# Designing a minibinder for the Mycoplasma pneumoniae MG459 homolog

This site on the uncharacterized MG459 homolog of Mycoplasma pneumoniae mixes arginines with small nonpolar patches and exposed backbone. A binder has to cover the greasy surfaces while providing partners for the charged and polar groups it takes out of water.

Target sequence: MQFRVGLGKKKYRIKPRAEQKNKFWIGGVEIEDSKYIYDHDASDDASDVIQLAVADALFGATALGDGQIVFNKEKTQIPLKGNPRKEAPRILARTYNFIRKNWYINNIDITLEIPSQQKMDDYKHAIFDFICTALRITELTINLKVREPLNPNEISCLAVVLVERQRLK

Starting binder: VMSLEEILRETKRIFRTFKRFFKRYFGGDDGDDDDDDDDDDFAFDEEDLLNILRQQYPFLTDDEIREVARRVLQ

All structures and changes in binding described here come from computation, and none has been checked by measurement. Each step mutates the current lead, initially the starting binder. Residues numbered up to 74 below are the binder's, and higher numbers are the target's.

## Step 1: Phe26Ile, Asp36His, Asp41Thr

Phe26 in helix 1 rests against target Arg90, Ala93, Phe130, Thr133 and Ala134. Asp41 in helix 2 has a backbone hydrogen bond with Asn97, and loop residue Asp36 has no steady partner.

The modelled interaction is about the same, so the lead stands. Ile26 still covers Ala93, Phe130 and Ala134 and makes a backbone hydrogen bond with Arg90, suggesting that another hydrophobic side chain can serve here. Thr41 grazes Asn97, and His36 stays free.

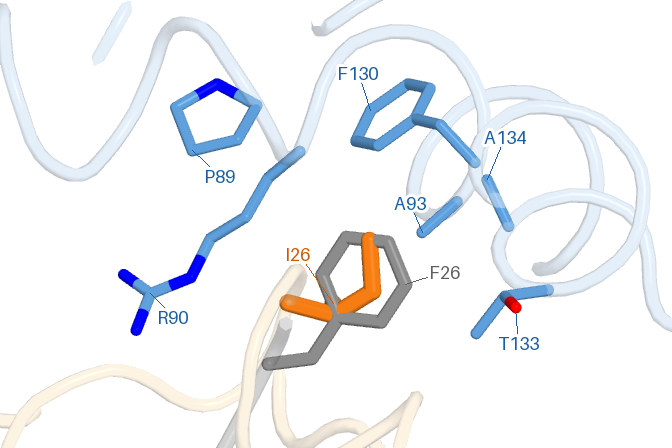
Phe26Ile near Arg90, Ala93 and Phe130, with the old side chain gray, the new one orange and target residues blue. In every panel, a dashed line is a polar contact in that particular model; some don't hold up in repeat predictions, and the text doesn't count them.

## Step 2: Phe18Val, Asp33Gly

Phe18 in helix 1 lies against target Thr133 and Arg136, while loop residue Asp33 makes no lasting contact.

The pair is expected to hurt and is dropped. Neither new residue engages the target, and valine is probably too short to reach it.

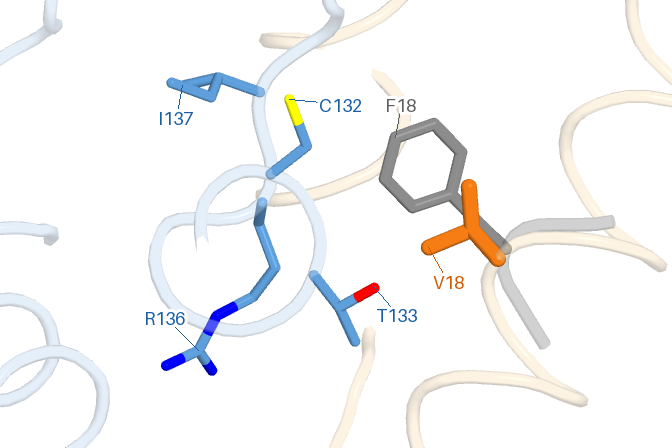
Phe18Val beside target Thr133 and Arg136.

## Step 3: Phe22Asn, Asp38Pro

Phe22 in helix 1 also leans on target Thr133 and Arg136. Asp38 in helix 2 only brushes Arg94.

The modelled interaction gets stronger, and both mutations enter the lead. Asn22 hydrogen-bonds to Arg136, which may prefer an amide to a ring here. Binder Phe42 gains a backbone hydrogen bond to Arg136, and Asp48 engages Tyr96. Pro38 has no steady contact but could act through backbone shape, so credit cannot be assigned.

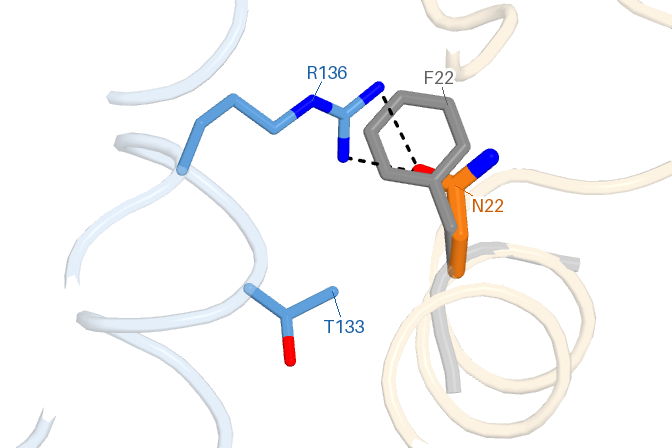
Phe22Asn with target Thr133 and Arg136.

## Step 4: Asp29Ala, Asp30Tyr, Arg54Tyr

Both aspartates are loop residues without stable partners. Arg54 in helix 3 forms a salt bridge with target Glu164 and lies along Tyr104, Leu168 and the like-charged Arg167.

The calculation disfavors this set. Tyr54 hydrogen-bonds to Glu164 and Arg167, Ala29 skims Lys86 and Arg90, and Tyr30 stays free. Losing the salt bridge, along with the packing of binder Leu50 and Ile65 against Leu168, may outweigh any relief from repulsion.

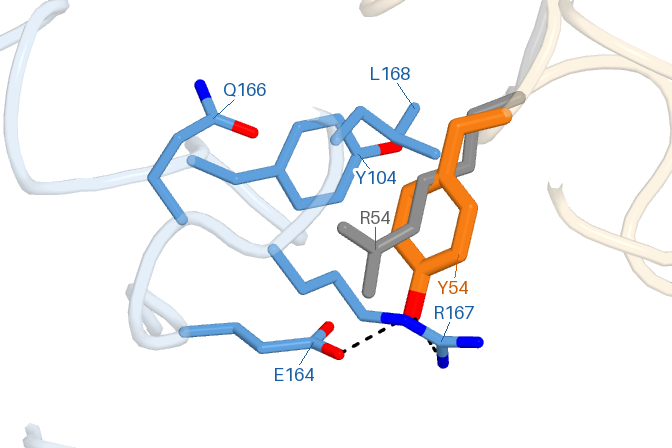
Arg54Tyr among target Tyr104, Glu164, Arg167 and Leu168.

## Step 5: Tyr25Gln, Phe26Arg

These helix 1 rings together cover target Phe130 and Thr133, with Phe26 extending to Arg90, Ala93 and Ala134.

The modelled interaction gets much weaker. Neither replacement holds a contact, the binder shifts, and the Asn22 bond to Arg136 disappears. Polar side chains probably suit this patch poorly, especially a positive one near Arg90.

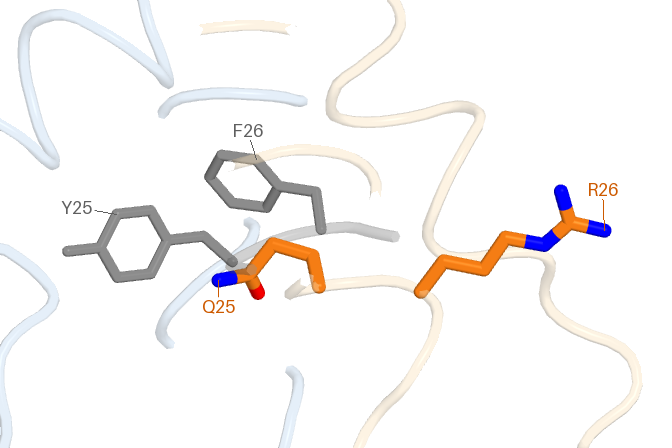
Tyr25Gln and Phe26Arg, with the old binder superimposed on the new pose.

## Step 6: Asn22Asp

Binder Asn22 offers a neutral hydrogen-bonding group to target Arg136.

Its charged counterpart is strongly disfavored by the calculation. Asp22 does form a salt bridge with Arg136, but helix 1 contacts rearrange: Tyr25 loses Thr133, and Phe26 loses Phe130 and Thr133. The ion pair apparently cannot repay the disturbed packing and perhaps the cost of desolvating a carboxylate.

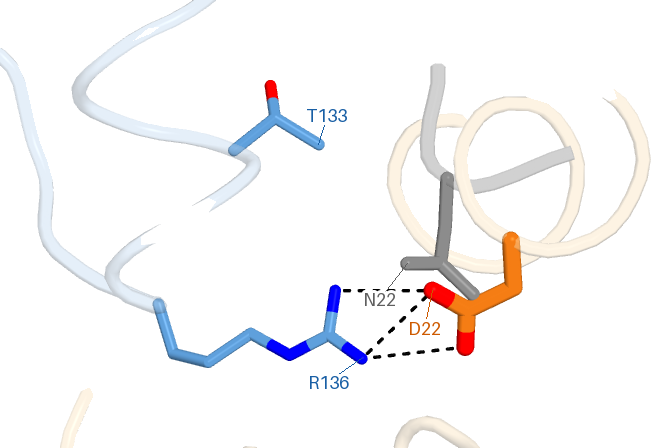
Asn22Asp next to target Thr133 and Arg136.

## Step 7: Arg24Lys

Arg24 sits in helix 1 without a lasting target contact.

Predicted binding is essentially unchanged, and the lead keeps arginine. Lys24 is equally unengaged, which likely explains the result, although binder Asp39 picks up a salt bridge to Arg90.

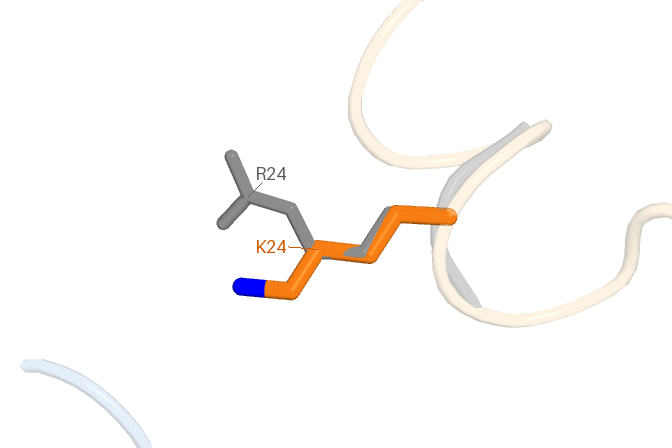
Arg24Lys, with no target residue near enough to show.

## Step 8: Phe18Tyr

This mutation adds a hydroxyl to the helix 1 ring that touches target Thr133 and Arg136.

It is expected to help and is carried forward. Tyr18 stays against Thr133 and hydrogen-bonds to the backbone of Ile137. Together with the valine result, this suggests that the position rewards reach, and more so with a polar tip.

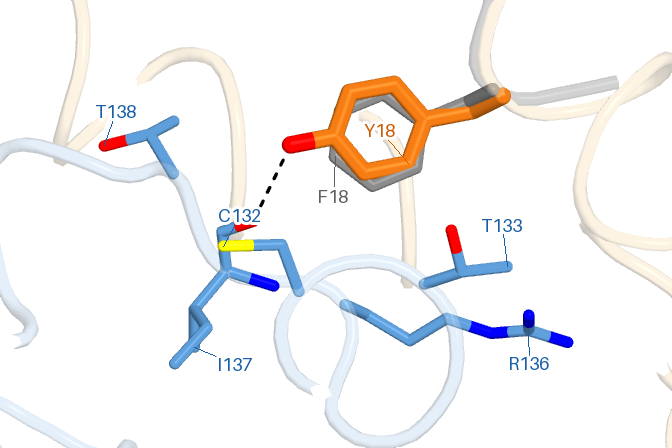
Phe18Tyr near target Thr133, Arg136 and Ile137.

## Step 9: Phe21Arg, Asp39Tyr, Gln55Ser

Phe21 in helix 1 touches target Asp129 and Thr133, and Asp39 in helix 2 pairs with Arg90. Gln55 in helix 3 lies against Tyr104 and Ile137 and hydrogen-bonds to Thr138, Thr141 and the Ile105 backbone.

The calculation favors the trio, which becomes part of the current lead. Arg21 keeps the packing and adds a salt bridge to Asp129. The smaller Ser55 retains the threonine bonds, Tyr39 has no steady partner, and binder Arg66 reaches the Arg167 backbone. The new charge pair is a plausible contributor, but no mutation is isolated.

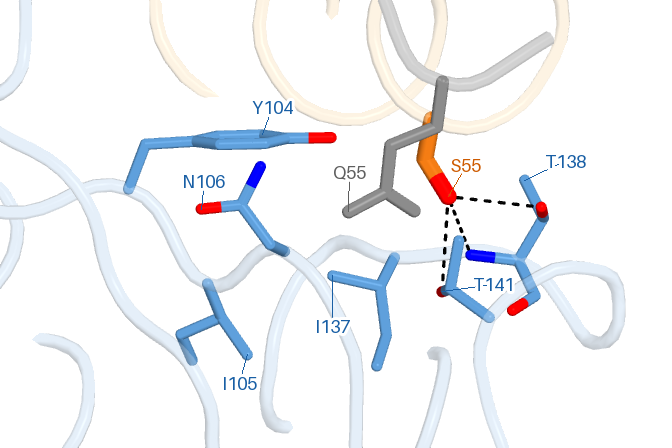
Gln55Ser among target Tyr104, Ile137, Thr138 and Thr141.

## Step 10: Asp40Thr

Asp40 in helix 2 has no persistent partner on the target.

The modelled interaction holds level, and the mutation is not kept. Thr40 only brushes Arg94 and Asn97. Binder Tyr39 gains contacts with Asn97 and Phe98, to no evident benefit.

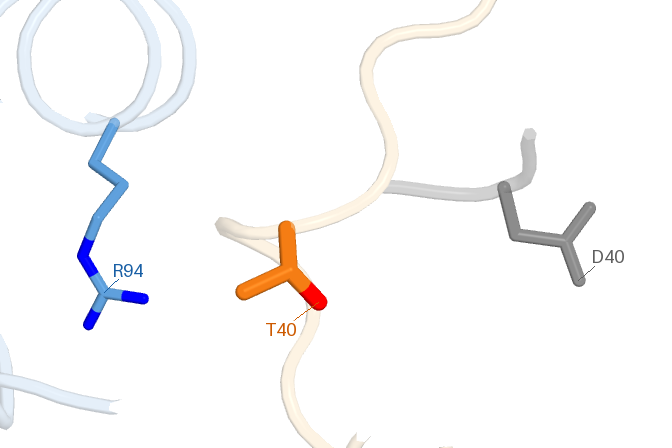
Asp40Thr near target Arg94, with the old binder overlaid on the new pose.

## Step 11: Asn51His

Asn51 in helix 3 hydrogen-bonds to target Tyr96 and Gln166 and rests on Tyr104.

The calculation shows no clear preference, so asparagine stays. His51 bonds to Gln166 and the Arg100 backbone and packs more broadly, but binder Leu50 and Arg54 leave Leu168. Gains and losses may cancel.

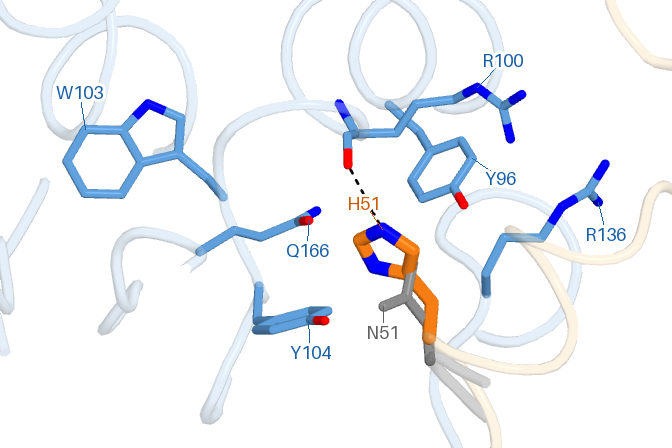
Asn51His with target Tyr96, Arg100, Tyr104 and Gln166.

## Step 12: Phe44Ile

Phe44, in the loop before helix 3, lies against target Arg136.

Little change in binding is predicted, and the lead stands. Ile44 touches the same arginine, so an aromatic ring seems unnecessary for this contact.

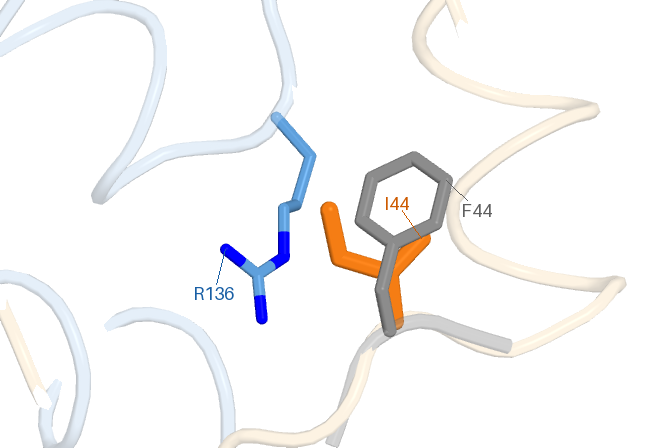
Phe44Ile beside target Arg136.

## Step 13: Asp41Val, Glu47Asp, Asn51His

Asp41 has its backbone bond with target Asn97, Glu47 in helix 3 pairs with Arg100, and Asn51 links Tyr96 and Gln166.

This combination is expected to hurt. Val41 hardly meets Asn97, the shorter Asp47 switches to Lys101, and His51 bonds to Tyr96 and nearby backbone but not Gln166. Because histidine alone is neutral, the cost probably comes from the other mutations or their interplay with it.

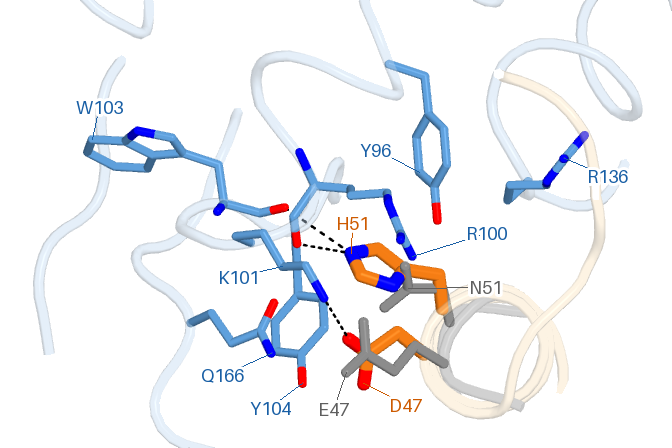
Asn51His and Glu47Asp near target Tyr96, Arg100 and Lys101.

## Step 14: Arg21Phe, Asn22Tyr, Tyr25Val

Along helix 1, Arg21 pairs with target Asp129, Asn22 bonds to Arg136, and Tyr25 covers Phe130 and Thr133.

The modelled interaction becomes far weaker. Phe21 and Tyr22 still touch the target, but the salt bridge and hydrogen bond are gone, and Val25 reaches only Phe130. Binder Phe42 also loses Arg90 and Arg94. Bulk seems a poor substitute for matched polar groups, though the individual effects are unresolved.

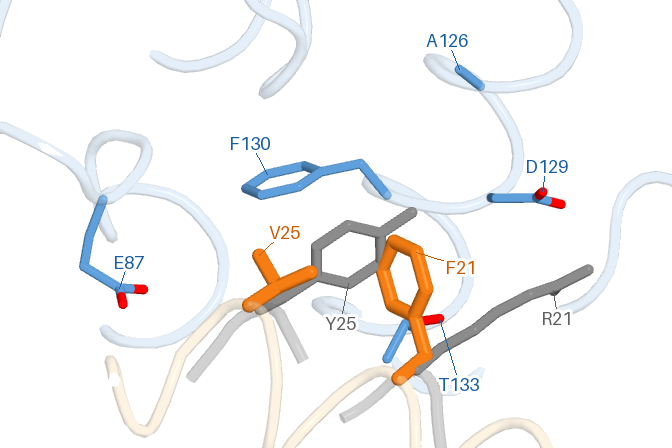
Arg21Phe and Tyr25Val with target Asp129, Phe130 and Thr133.

## Step 15: Phe44Ile, Leu50Glu

Phe44 contacts target Arg136, and Leu50 in helix 3 sits against Leu168.

The pair is disfavored by the calculation. Ile44 keeps its contact, but Glu50 scarcely reaches Leu168, and binder Arg54 and Ile65 lose it. Since Phe44Ile alone is neutral, the likely cause is the charge placed in a hydrophobic cluster.

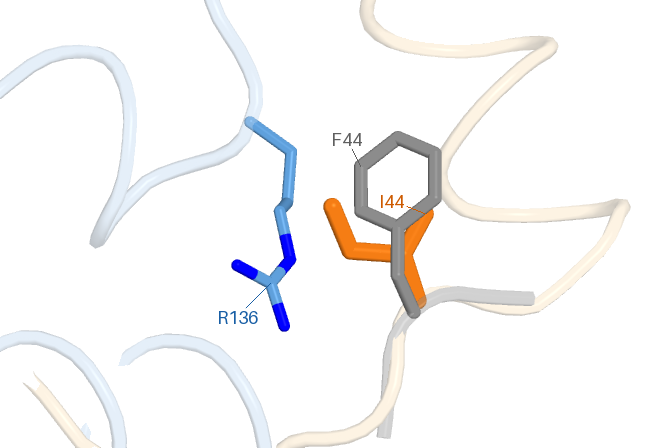
Phe44Ile and target Arg136.

## Step 16: Asp41Val, Phe44Ile

In the current lead, Asp41 makes a backbone bond with target Asn97 and Phe44 leans on Arg136.

Predicted binding stays about level, and neither mutation is adopted. Val41 grazes Asn97, while Ile44 maintains its packing. The Asn97 bond looks dispensable, which points toward Glu47Asp or a combined effect in step 13.

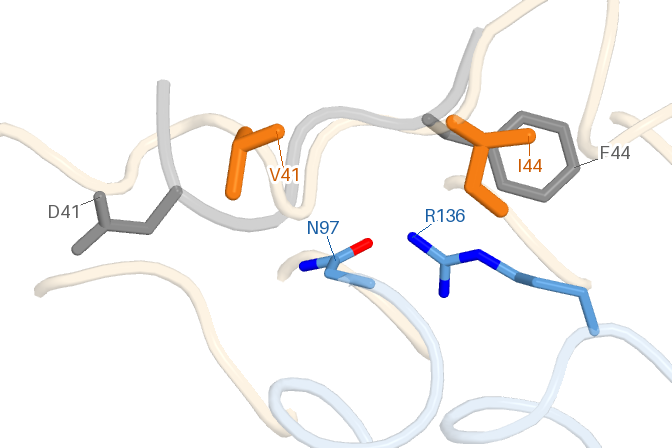
Asp41Val and Phe44Ile with target Asn97 and Arg136.

## Step 17: Met2Leu, Asp41Val, Ser55Asn

Met2, near the binder's amino terminus, has no steady contact. Asp41 bonds with target Asn97, and Ser55 with Tyr104, Thr138 and Thr141.

The modelled interaction weakens. Leu2 stays free, Val41 skims Asn97, and Asn55 preserves serine's hydrogen bonds, so the local contacts offer little explanation. Binder Asn51 loses Tyr104 and Ile65 loses Leu168, perhaps reflecting a small displacement.

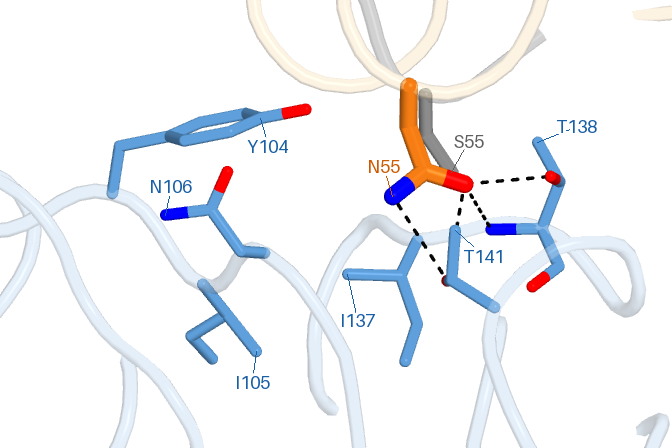
Ser55Asn among target Tyr104, Thr138 and Thr141.

## Step 18: Phe26Tyr, Asp45Gln, Ile52Met

Phe26 nestles among target Arg90, Ala93, Phe130 and Ala134. Loop residue Asp45 pairs with Arg100, and Ile52 in helix 3 touches Arg136.

These mutations are expected to hurt greatly. Tyr26 loses Ala134, Gln45 gives up the salt bridge, and Met52 stays on Arg136, adding a backbone hydrogen bond. A hydroxyl in the nonpolar patch and the missing charge could both contribute.

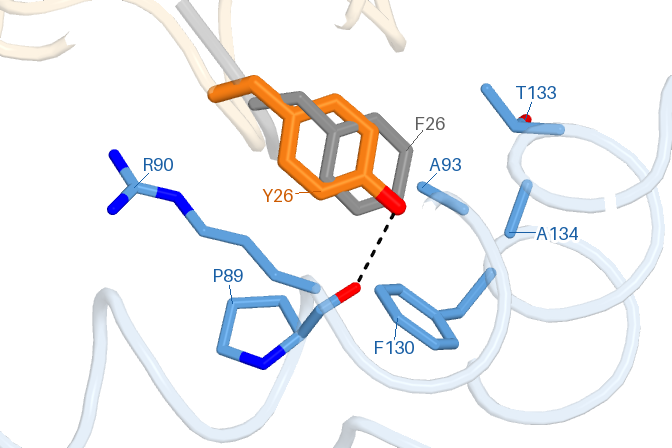
Phe26Tyr near target Arg90, Ala93, Phe130 and Ala134.

## What this target wants from a binder

The best design is the lead from step 9, carrying Phe18Tyr, Phe21Arg, Phe22Asn, Asp38Pro, Asp39Tyr and Gln55Ser. The calculation favors it by a wide margin over the start and predicts its interface with confidence.

Final binder: VMSLEEILRETKRIFRTYKRRNKRYFGGDDGDDDDDDPYDDFAFDEEDLLNILRSQYPFLTDDEIREVARRVLQ

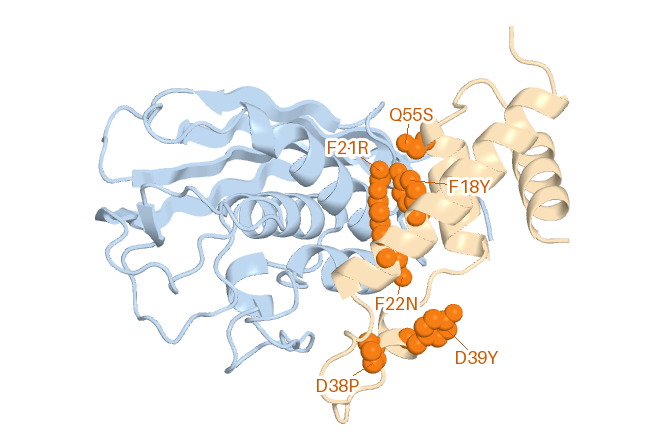
The final complex, with the target pale blue, the binder pale orange and side chains that differ from the start as orange spheres.

On helix 1, the predictions favor hydrophobic cover bordered by matched polar groups. Binder Tyr25 and Phe26 cover the patch around target Phe130, with isoleucine apparently tolerated at 26, while Phe42 from helix 2 adjoins them on Ala93. Tyr18 reaches the Ile137 backbone, Arg21 pairs with Asp129, and neutral Asn22 bonds to Arg136. The preferences at 18 and 22 are the clearest, because single mutations support them.

Further along, the favored design presents acidic Asp45, Glu47 and Asp48 to target Arg100, a positive Arg54 to Glu164, and a small polar Ser55 to Thr138 and Thr141. Nonpolar Leu50 and Ile65 sit against Leu168. Positions 24, 40, 41, 44 and 51 can accept the substitutions tried, without predicted gain.

The predictions argue against an acid at 22 and probably at 50. With less certainty, since the mutations come in groups, they disfavor shortening 18, putting more polar side chains at 25 and 26, and disturbing the salt bridges to Arg100 and Glu164. An added hydrogen bond or salt bridge does not ensure a predicted gain, particularly when neighboring packing is lost.